The target is the addiction module antidote protein of the HigA family, from Bacteroidota.

Target sequence: MKRHKSLLIHPGEILREEVIKDRNLTIVEASKLLNVSRLTLSNIVNEKSGITPNMALKIAYVFGGNAELWFRLQQNYDFALAEQAFEIEGLHKHFAH

Starting nanobody, numbered sequentially along the chain: QWQLVESGGGLVQAGGSLRLSCTASGFTGDILRIGWYRQTAGNEREWVAFIHLLGGIRYADSVKGRFTISRDNAKNTVYLQMNSLKPEDTAVYYCAALVLTPYPILQYWGQGTPVTVSS

Modelled complex:
Amino acid sequence: MKRHKSLLIHPGEILREEVIKDRNLTIVEASKLLNVSRLTLSNIVNEKSGITPNMALKIAYVFGGNAELWFRLQQNYDFALAEQAFEIEGLHKHFAH
Amino acid sequence: QWQLVESGGGLVQAGGSLRLSCTASGFTGDILRIGWYRQTAGNEREWVAFIHLLGGIRYADSVKGRFTISRDNAKNTVYLQMNSLKPEDTAVYYCAALVLTPYPILQYWGQGTPVTVSS
Repeated sequence: MKRHKSLLIHPGEILREEVIKDRNLTIVEASKLLNVSRLTLSNIVNEKSGITPNMALKIAYVFGGNAELWFRLQQNYDFALAEQAFEIEGLHKHFAH
Repeated sequence: QWQLVESGGGLVQAGGSLRLSCTASGFTGDILRIGWYRQTAGNEREWVAFIHLLGGIRYADSVKGRFTISRDNAKNTVYLQMNSLKPEDTAVYYCAALVLTPYPILQYWGQGTPVTVSS
């Protein structure tokens, strides 16, 4: 199996494309449903901010699913970013014999 | 290992119907979305229909009202019922799944099943 070179998927994309668009909601309407500012939600769906645990709970309560899903999506994104930027310079393996 | 296997393609007259199947096996992780793309010769693959993890369904404008996507969780199978077929629906149809593993998120593809709609 080949590794996908660019599967850096922000949870905001999933929220925007697969939840908000699927329900034909505007950002304003969705922010009201989540009881957050329009700016807060806009930053998430435009991939400028992550989904906090509290926000994950709100999304799951309002739109369904479970909050752990949104947390795992954020964790995947954060690790993918770190892996992409990772530099081994100055690090040396120290394995047991 | 993840496997997507399509079936049900073939030759059909315009106005006819076909039902495509995609069976998924080797699941480790959650399917964020699963559905169908199609590709004509010399063109990019275009999405057709998807079922999202939360159960939402989306159709491309070109197939709305004619195609129906459905899922049988007991058989790990997704279906595309294609009615009122037109010659422009002629393409290779691919099953595709976006999967949330522990790490990373991966896009999986089936091998494709050809559909030909004659005039």

All structures and binding outcomes here are computed predictions rather than measurements.

Binder Leu106, in CDR3, only grazes target His4 and Leu7. Can L106F be regarded as beneficial for engaging the target?

Result: No, it is predicted to be inconsequential. Phe106 rests against target Arg3, His4 and Lys5, but this loop may be too flexible to reward extra packing. The starting sequence remains the working design.

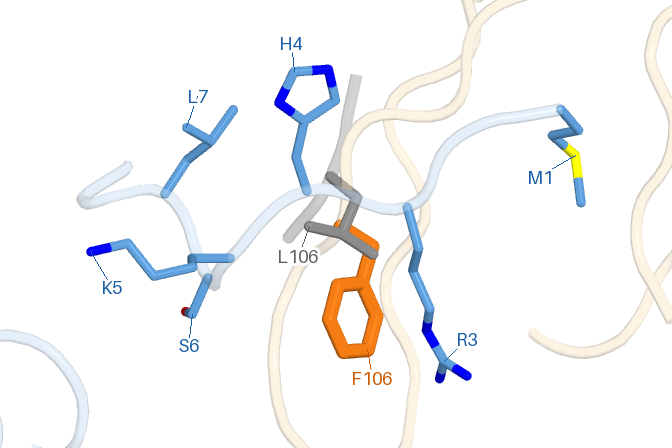
L106F, with the old side chain gray, the new one orange and target residues blue, including Arg3, His4 and Lys5. The close-ups each come from a single predicted structure, whose polar contacts are dashed; only those that persist from model to model count as bonds in the text.

Binder Leu54, in CDR2, lightly touches target Val19, Phe63, Gly64 and Gly65. Does L54F strengthen the binder's hold?

Result: Yes, it strengthens predicted binding. Phe54 packs against target Val19, Leu69 and Trp70, suggesting that the larger ring fills a hydrophobic patch leucine hardly reaches. Nearby, binder Arg58 gains a salt bridge to target Asp22, and the backbone of binder Leu53 hydrogen-bonds to target Glu18. L54F joins the working design.

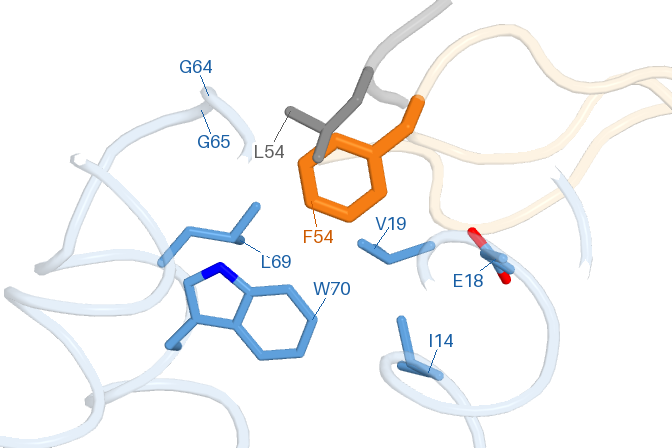
L54F among target Val19, Leu69 and Trp70.

Binder Tyr103, in CDR3, contacts target Arg3, Ser6, Asn76, Phe79, Ala80 and Glu83, hydrogen-bonding to the last. Does the nanobody bind better with Y103T?

Result: No, it is predicted to bind worse. Thr103 touches only Phe79, and the binder's backbone loses hydrogen bonds to target Asn76 and Ser6. Threonine is probably too short to cover this helix face, so Tyr103 stays.

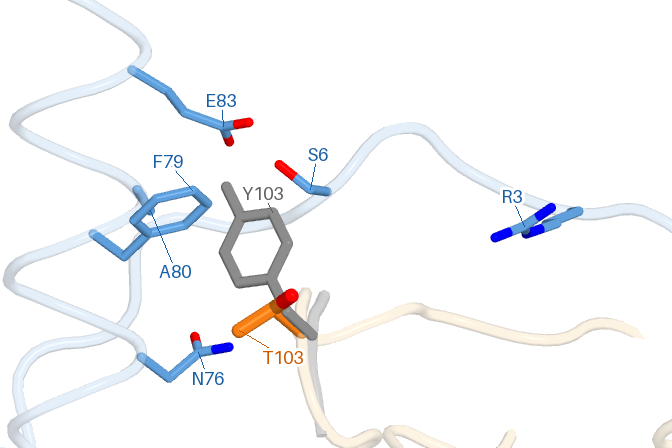
Y103T beside target Asn76, Phe79 and Glu83.

Binder Leu32, in CDR1, sits against target Leu73. Is L32N likely to hurt the interaction?

Result: Yes, it is predicted to hurt badly. The mutant cannot be placed reliably on the target, so its contacts are unknown. A polar amide plausibly makes a poor partner for the target's leucine.

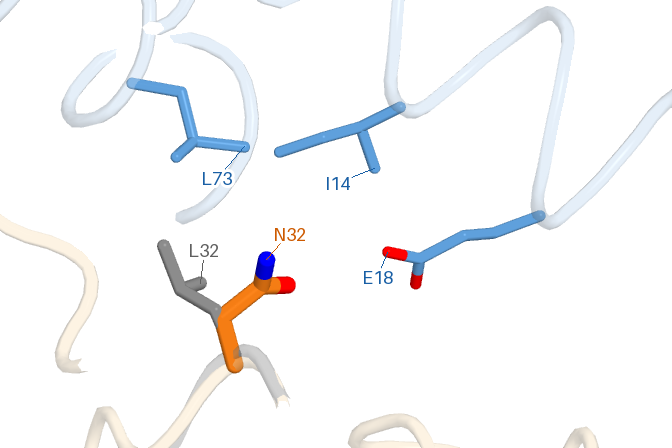
L32N overlaid on the working design's pose, near target Ile14, Glu18 and Leu73.

In the working design, binder Leu106 now leans on target His4. True or false: L106I would favor binding.

Result: False; predicted binding is essentially unaffected. Ile106 makes no lasting target contact, which suggests that touching His4 is worth little. Leu106 is retained.

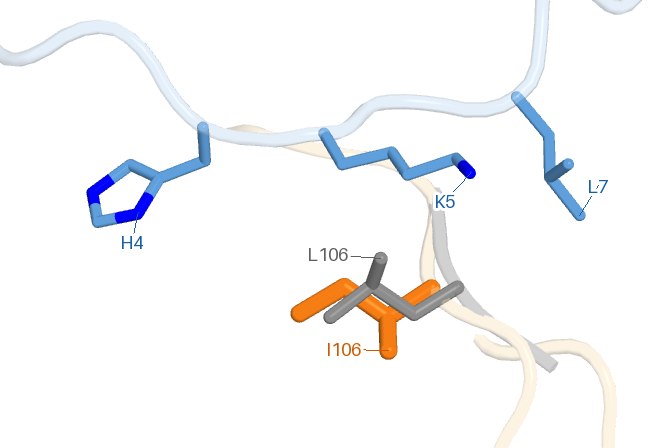
L106I near target His4, Lys5 and Leu7.

Binder Tyr103 spans the target helix from Asn76 to Glu83. How does Y103N change affinity?

Result: It lowers predicted affinity. Asn103 hydrogen-bonds to target Asn76, but the ring's packing and its bond to Glu83 disappear, along with the same backbone bonds lost with threonine. One small polar contact apparently cannot replace a broad aromatic surface.

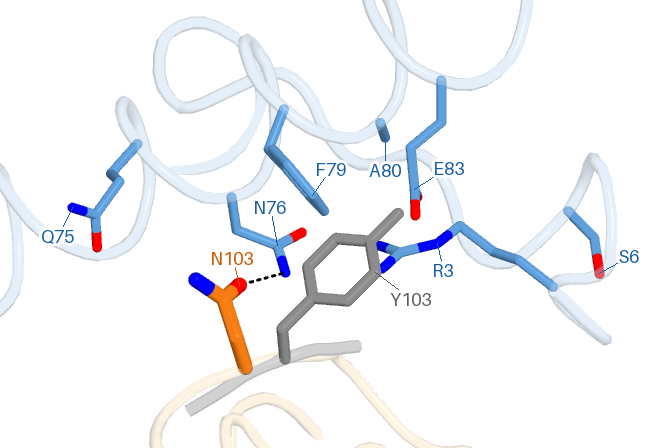
Y103N alongside target Asn76, Phe79 and Glu83.

Binder Phe54 nestles among target Val19, Leu69 and Trp70. Can F54K be regarded as beneficial?

Result: No, it is predicted to be highly detrimental, and no dependable bound arrangement emerges. Lysine would probably bring an unpaired charge into a nonpolar patch while giving up the ring's packing.

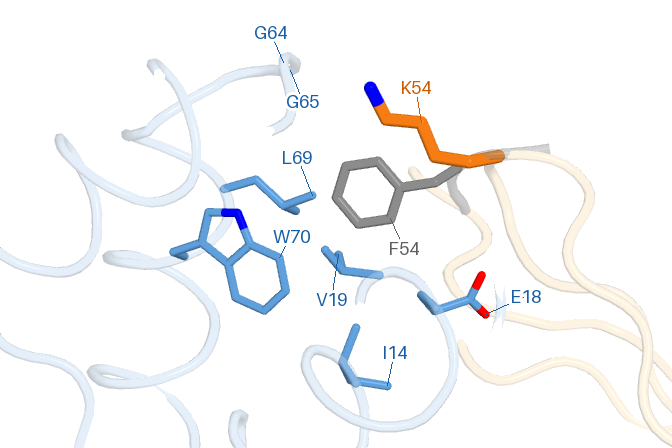
F54K with target Val19, Leu69 and Trp70.

Binder Ile105, in CDR3, packs against target Ile9 and Asn76, while its backbone hydrogen-bonds to target Ser6 and Leu7. Does I105A strengthen the binder's hold?

Result: No, modelled binding gets weaker. Ala105 merely brushes target Arg3 and Asn76. The binder shifts, and its Arg58 and Pro102 lose their bonds to the target. Isoleucine's bulk may help seat the whole nanobody.

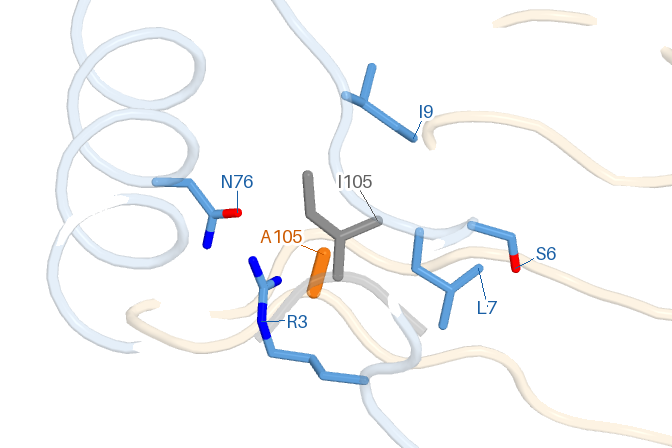
I105A near target Leu7, Ile9 and Asn76.

Binder His52, in CDR2, lies against target Glu18 and hydrogen-bonds to it. Does the nanobody bind better with H52L?

Result: Yes, it is predicted to bind better. Leu52 keeps the packing without the hydrogen bond. Its shape may suit the nonpolar stem of the glutamate, although the contacts alone do not explain the gain. H52L enters the working design.

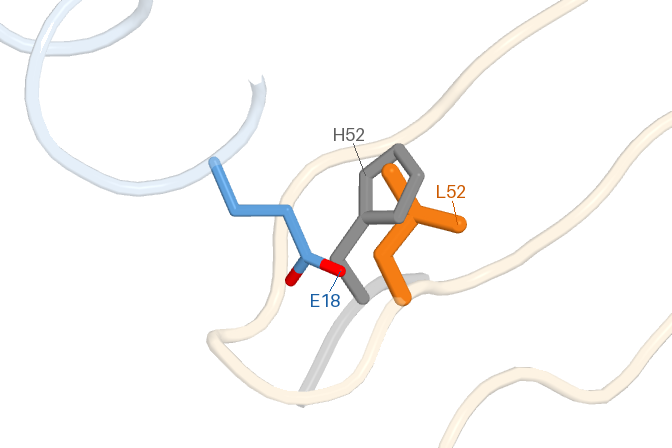
H52L beside target Glu18.

Binder Leu52 now rests on target Glu18. Is L52N likely to hurt the interaction?

Result: Yes, it is expected to hurt. Asn52 still meets Glu18, but binder Leu53 and Phe54 lose their backbone hydrogen bonds to it, and Phe54 leaves target Ile14. New salt bridges from binder Arg33 to target Glu13 and Glu18 do not compensate. Leucine may position CDR2 better.

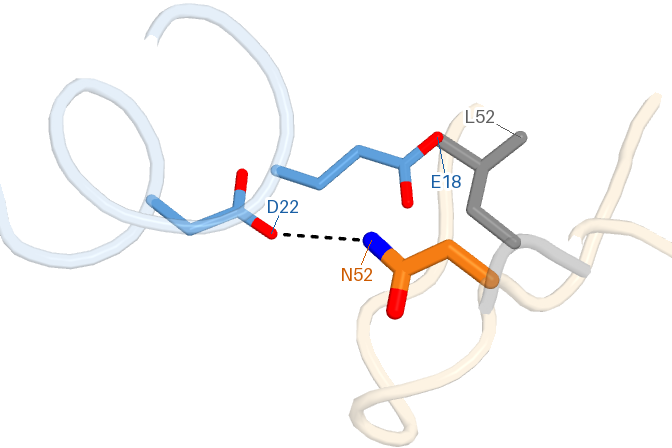
L52N with target Glu18 and Asp22.

With H52L in place, binder Leu106 only skims target His4, Lys5 and Leu7. True or false: in this setting, L106I would favor binding.

Result: False; computed binding stays about the same. Ile106 settles against target His4, and binder Tyr103 and Pro104 add contacts with the same target loop. Packing at position 106 again seems to matter little, and leucine stays.

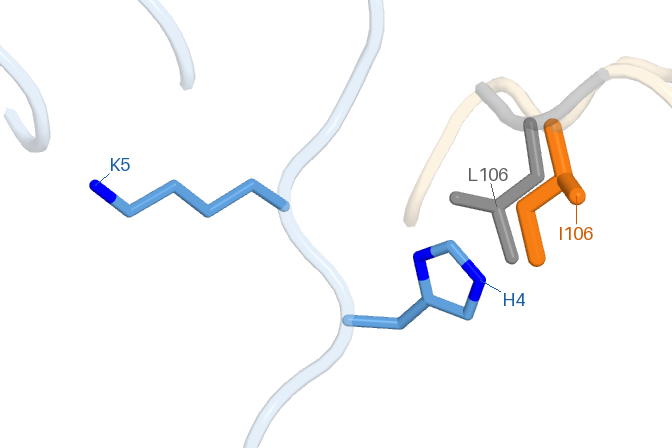
L106I next to target His4 and Lys5.

Binder Asp30, in CDR1, touches target Leu69 and forms a salt bridge with target Arg72. How does D30P change affinity?

Result: Predicted affinity is about unchanged. Pro30 keeps the Leu69 contact and loses the salt bridge, while binder Leu100 gains a backbone hydrogen bond to Arg72. Either the bridge contributes little or the new bond may offset it. Asp30 remains.

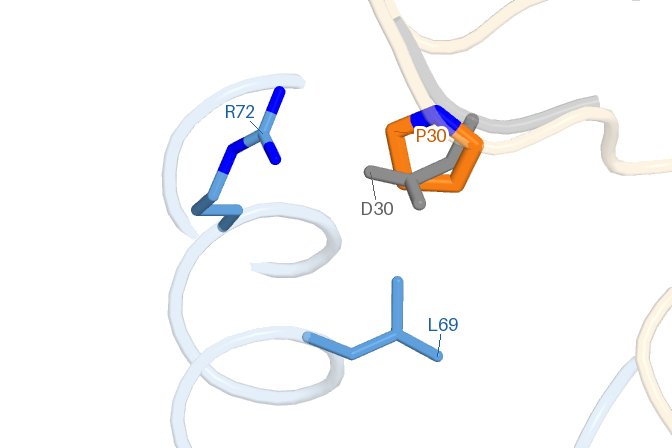
D30P beside target Leu69 and Arg72.

Binder Leu32 still packs against target Leu73. Can L32T be regarded as beneficial?

Result: No, it is predicted to be very detrimental. Thr32 holds no consistent contact and the binder moves, separating its Phe54 from target Val19 and its Arg58 from target Glu17 and Asp22. Together with L32N, this suggests that the position needs leucine's hydrophobic reach.

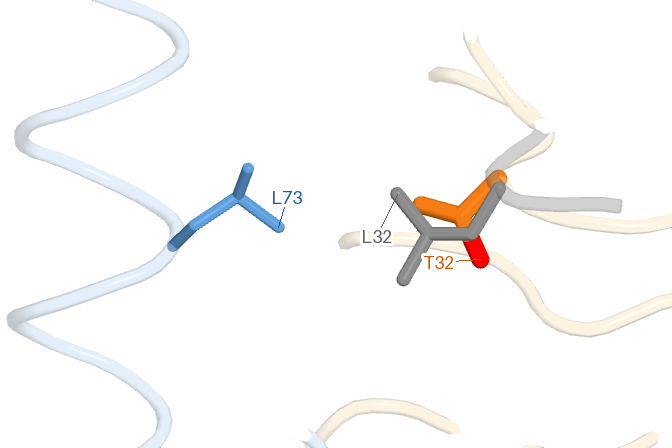
L32T near target Leu73.

Binder Arg33, in CDR1, has no stable target contact in the working design. Does R33D strengthen the binder's hold?

Result: Yes, it strengthens modelled binding. Asp33 forms a salt bridge with target Arg3, against which binder Trp47 and Phe50 now pack. Binder Thr101 gains a backbone hydrogen bond to target Asn76, while CDR3 gives up contacts with target Ser6. Reversing the charge probably helps secure the target's basic N-terminus. R33D is carried forward.

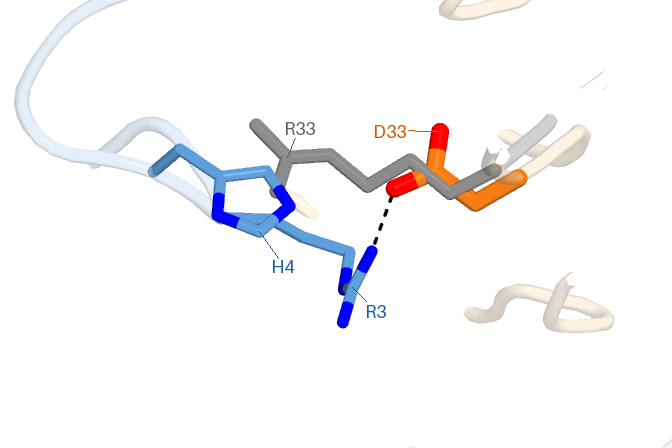
R33D with target Arg3 and His4.

Binder Leu52 continues to cover target Glu18. Does the nanobody bind better with L52G?

Result: No, it is predicted to bind far worse. Gly52 scarcely reaches Glu18, binder Arg58 loses its bonds to target Glu17 and Asp22, and binder Asp30 leaves target Leu69. Removing the side chain likely opens a gap and loosens CDR2.

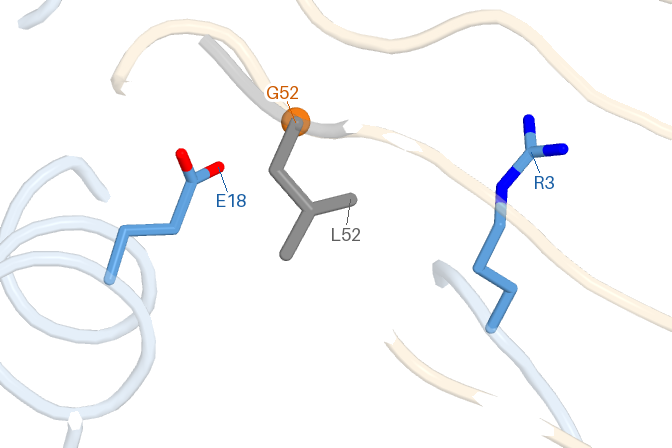
L52G near target Arg3 and Glu18.

Is L52I, which swaps the binder leucine on target Glu18 for its isomer, likely to hurt the interaction?

Result: Yes, it is expected to hurt severely. Ile52 still packs against Glu18, and binder Tyr37 and Arg58 even gain contacts with target Arg3 and Met1, respectively, so the contacts do not explain the drop. Isoleucine branches closer to the backbone and may fit this site poorly.

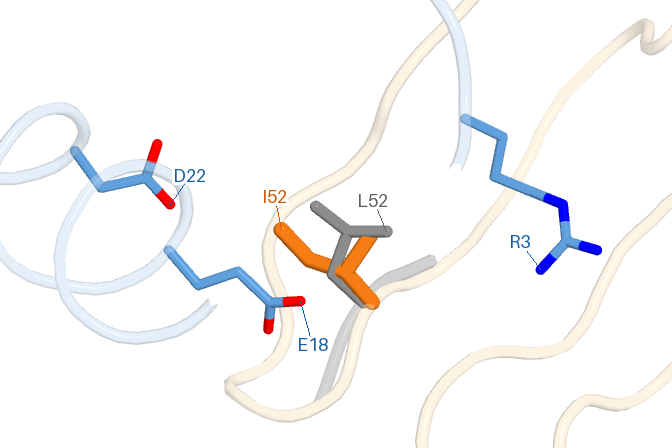
L52I with target Arg3, Glu18 and Asp22.

Binder Leu98, in CDR3, lies against target Ile9. True or false: L98E would favor binding.

Result: False; it is predicted to disfavor binding. Glu98 instead touches target Arg3 and hydrogen-bonds to target His4. Binder Trp47 loses its packing on Arg3, and binder Tyr103 its packing on target Asn76. The polar contacts apparently do not repay the lost hydrophobic one, so Leu98 stays.

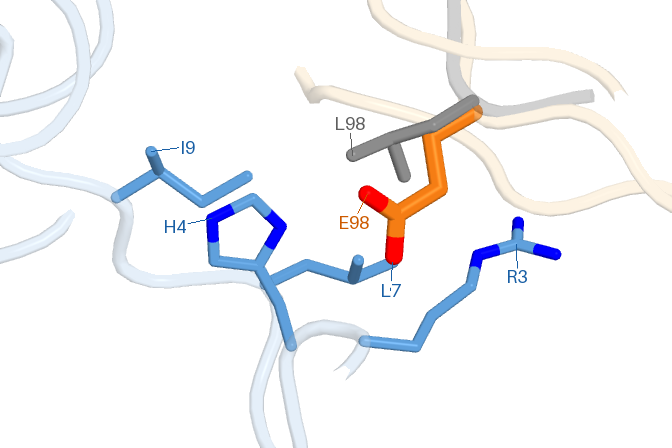
L98E among target Arg3, His4 and Ile9.

The best design in the series combines R33D, H52L and L54F. It is predicted to bind far better than the starting nanobody, with a confidently modelled interface.

Final sequence: QWQLVESGGGLVQAGGSLRLSCTASGFTGDILDIGWYRQTAGNEREWVAFILLFGGIRYADSVKGRFTISRDNAKNTVYLQMNSLKPEDTAVYYCAALVLTPYPILQYWGQGTPVTVSS

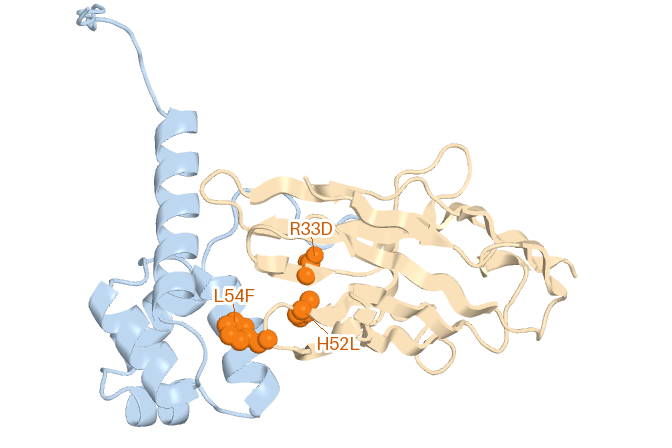
The final complex, with the target pale blue, the binder pale orange and the R33D, H52L and L54F side chains as orange spheres.

The predictions favor a binder that lays well-fitted hydrophobic side chains on this target's helices. They call for leucine at binder position 32 against target Leu73, phenylalanine at 54 against target Ile14, Val19 and Trp70, and specifically leucine at 52 over target Glu18. In CDR3, they favor the broad ring of Tyr103 along the target helix from Asn76 to Glu83, with binder Leu98 and Ile105 covering target Ile9. Charge appears useful at binder position 33, where aspartate pairs with target Arg3.

Binder positions 30 and 106 tolerate the edits tried without predicted gain. The changes to avoid are small polar residues at 32 or 103, lysine at 54, glutamate at 98, alanine at 105, and asparagine, glycine or even isoleucine at 52.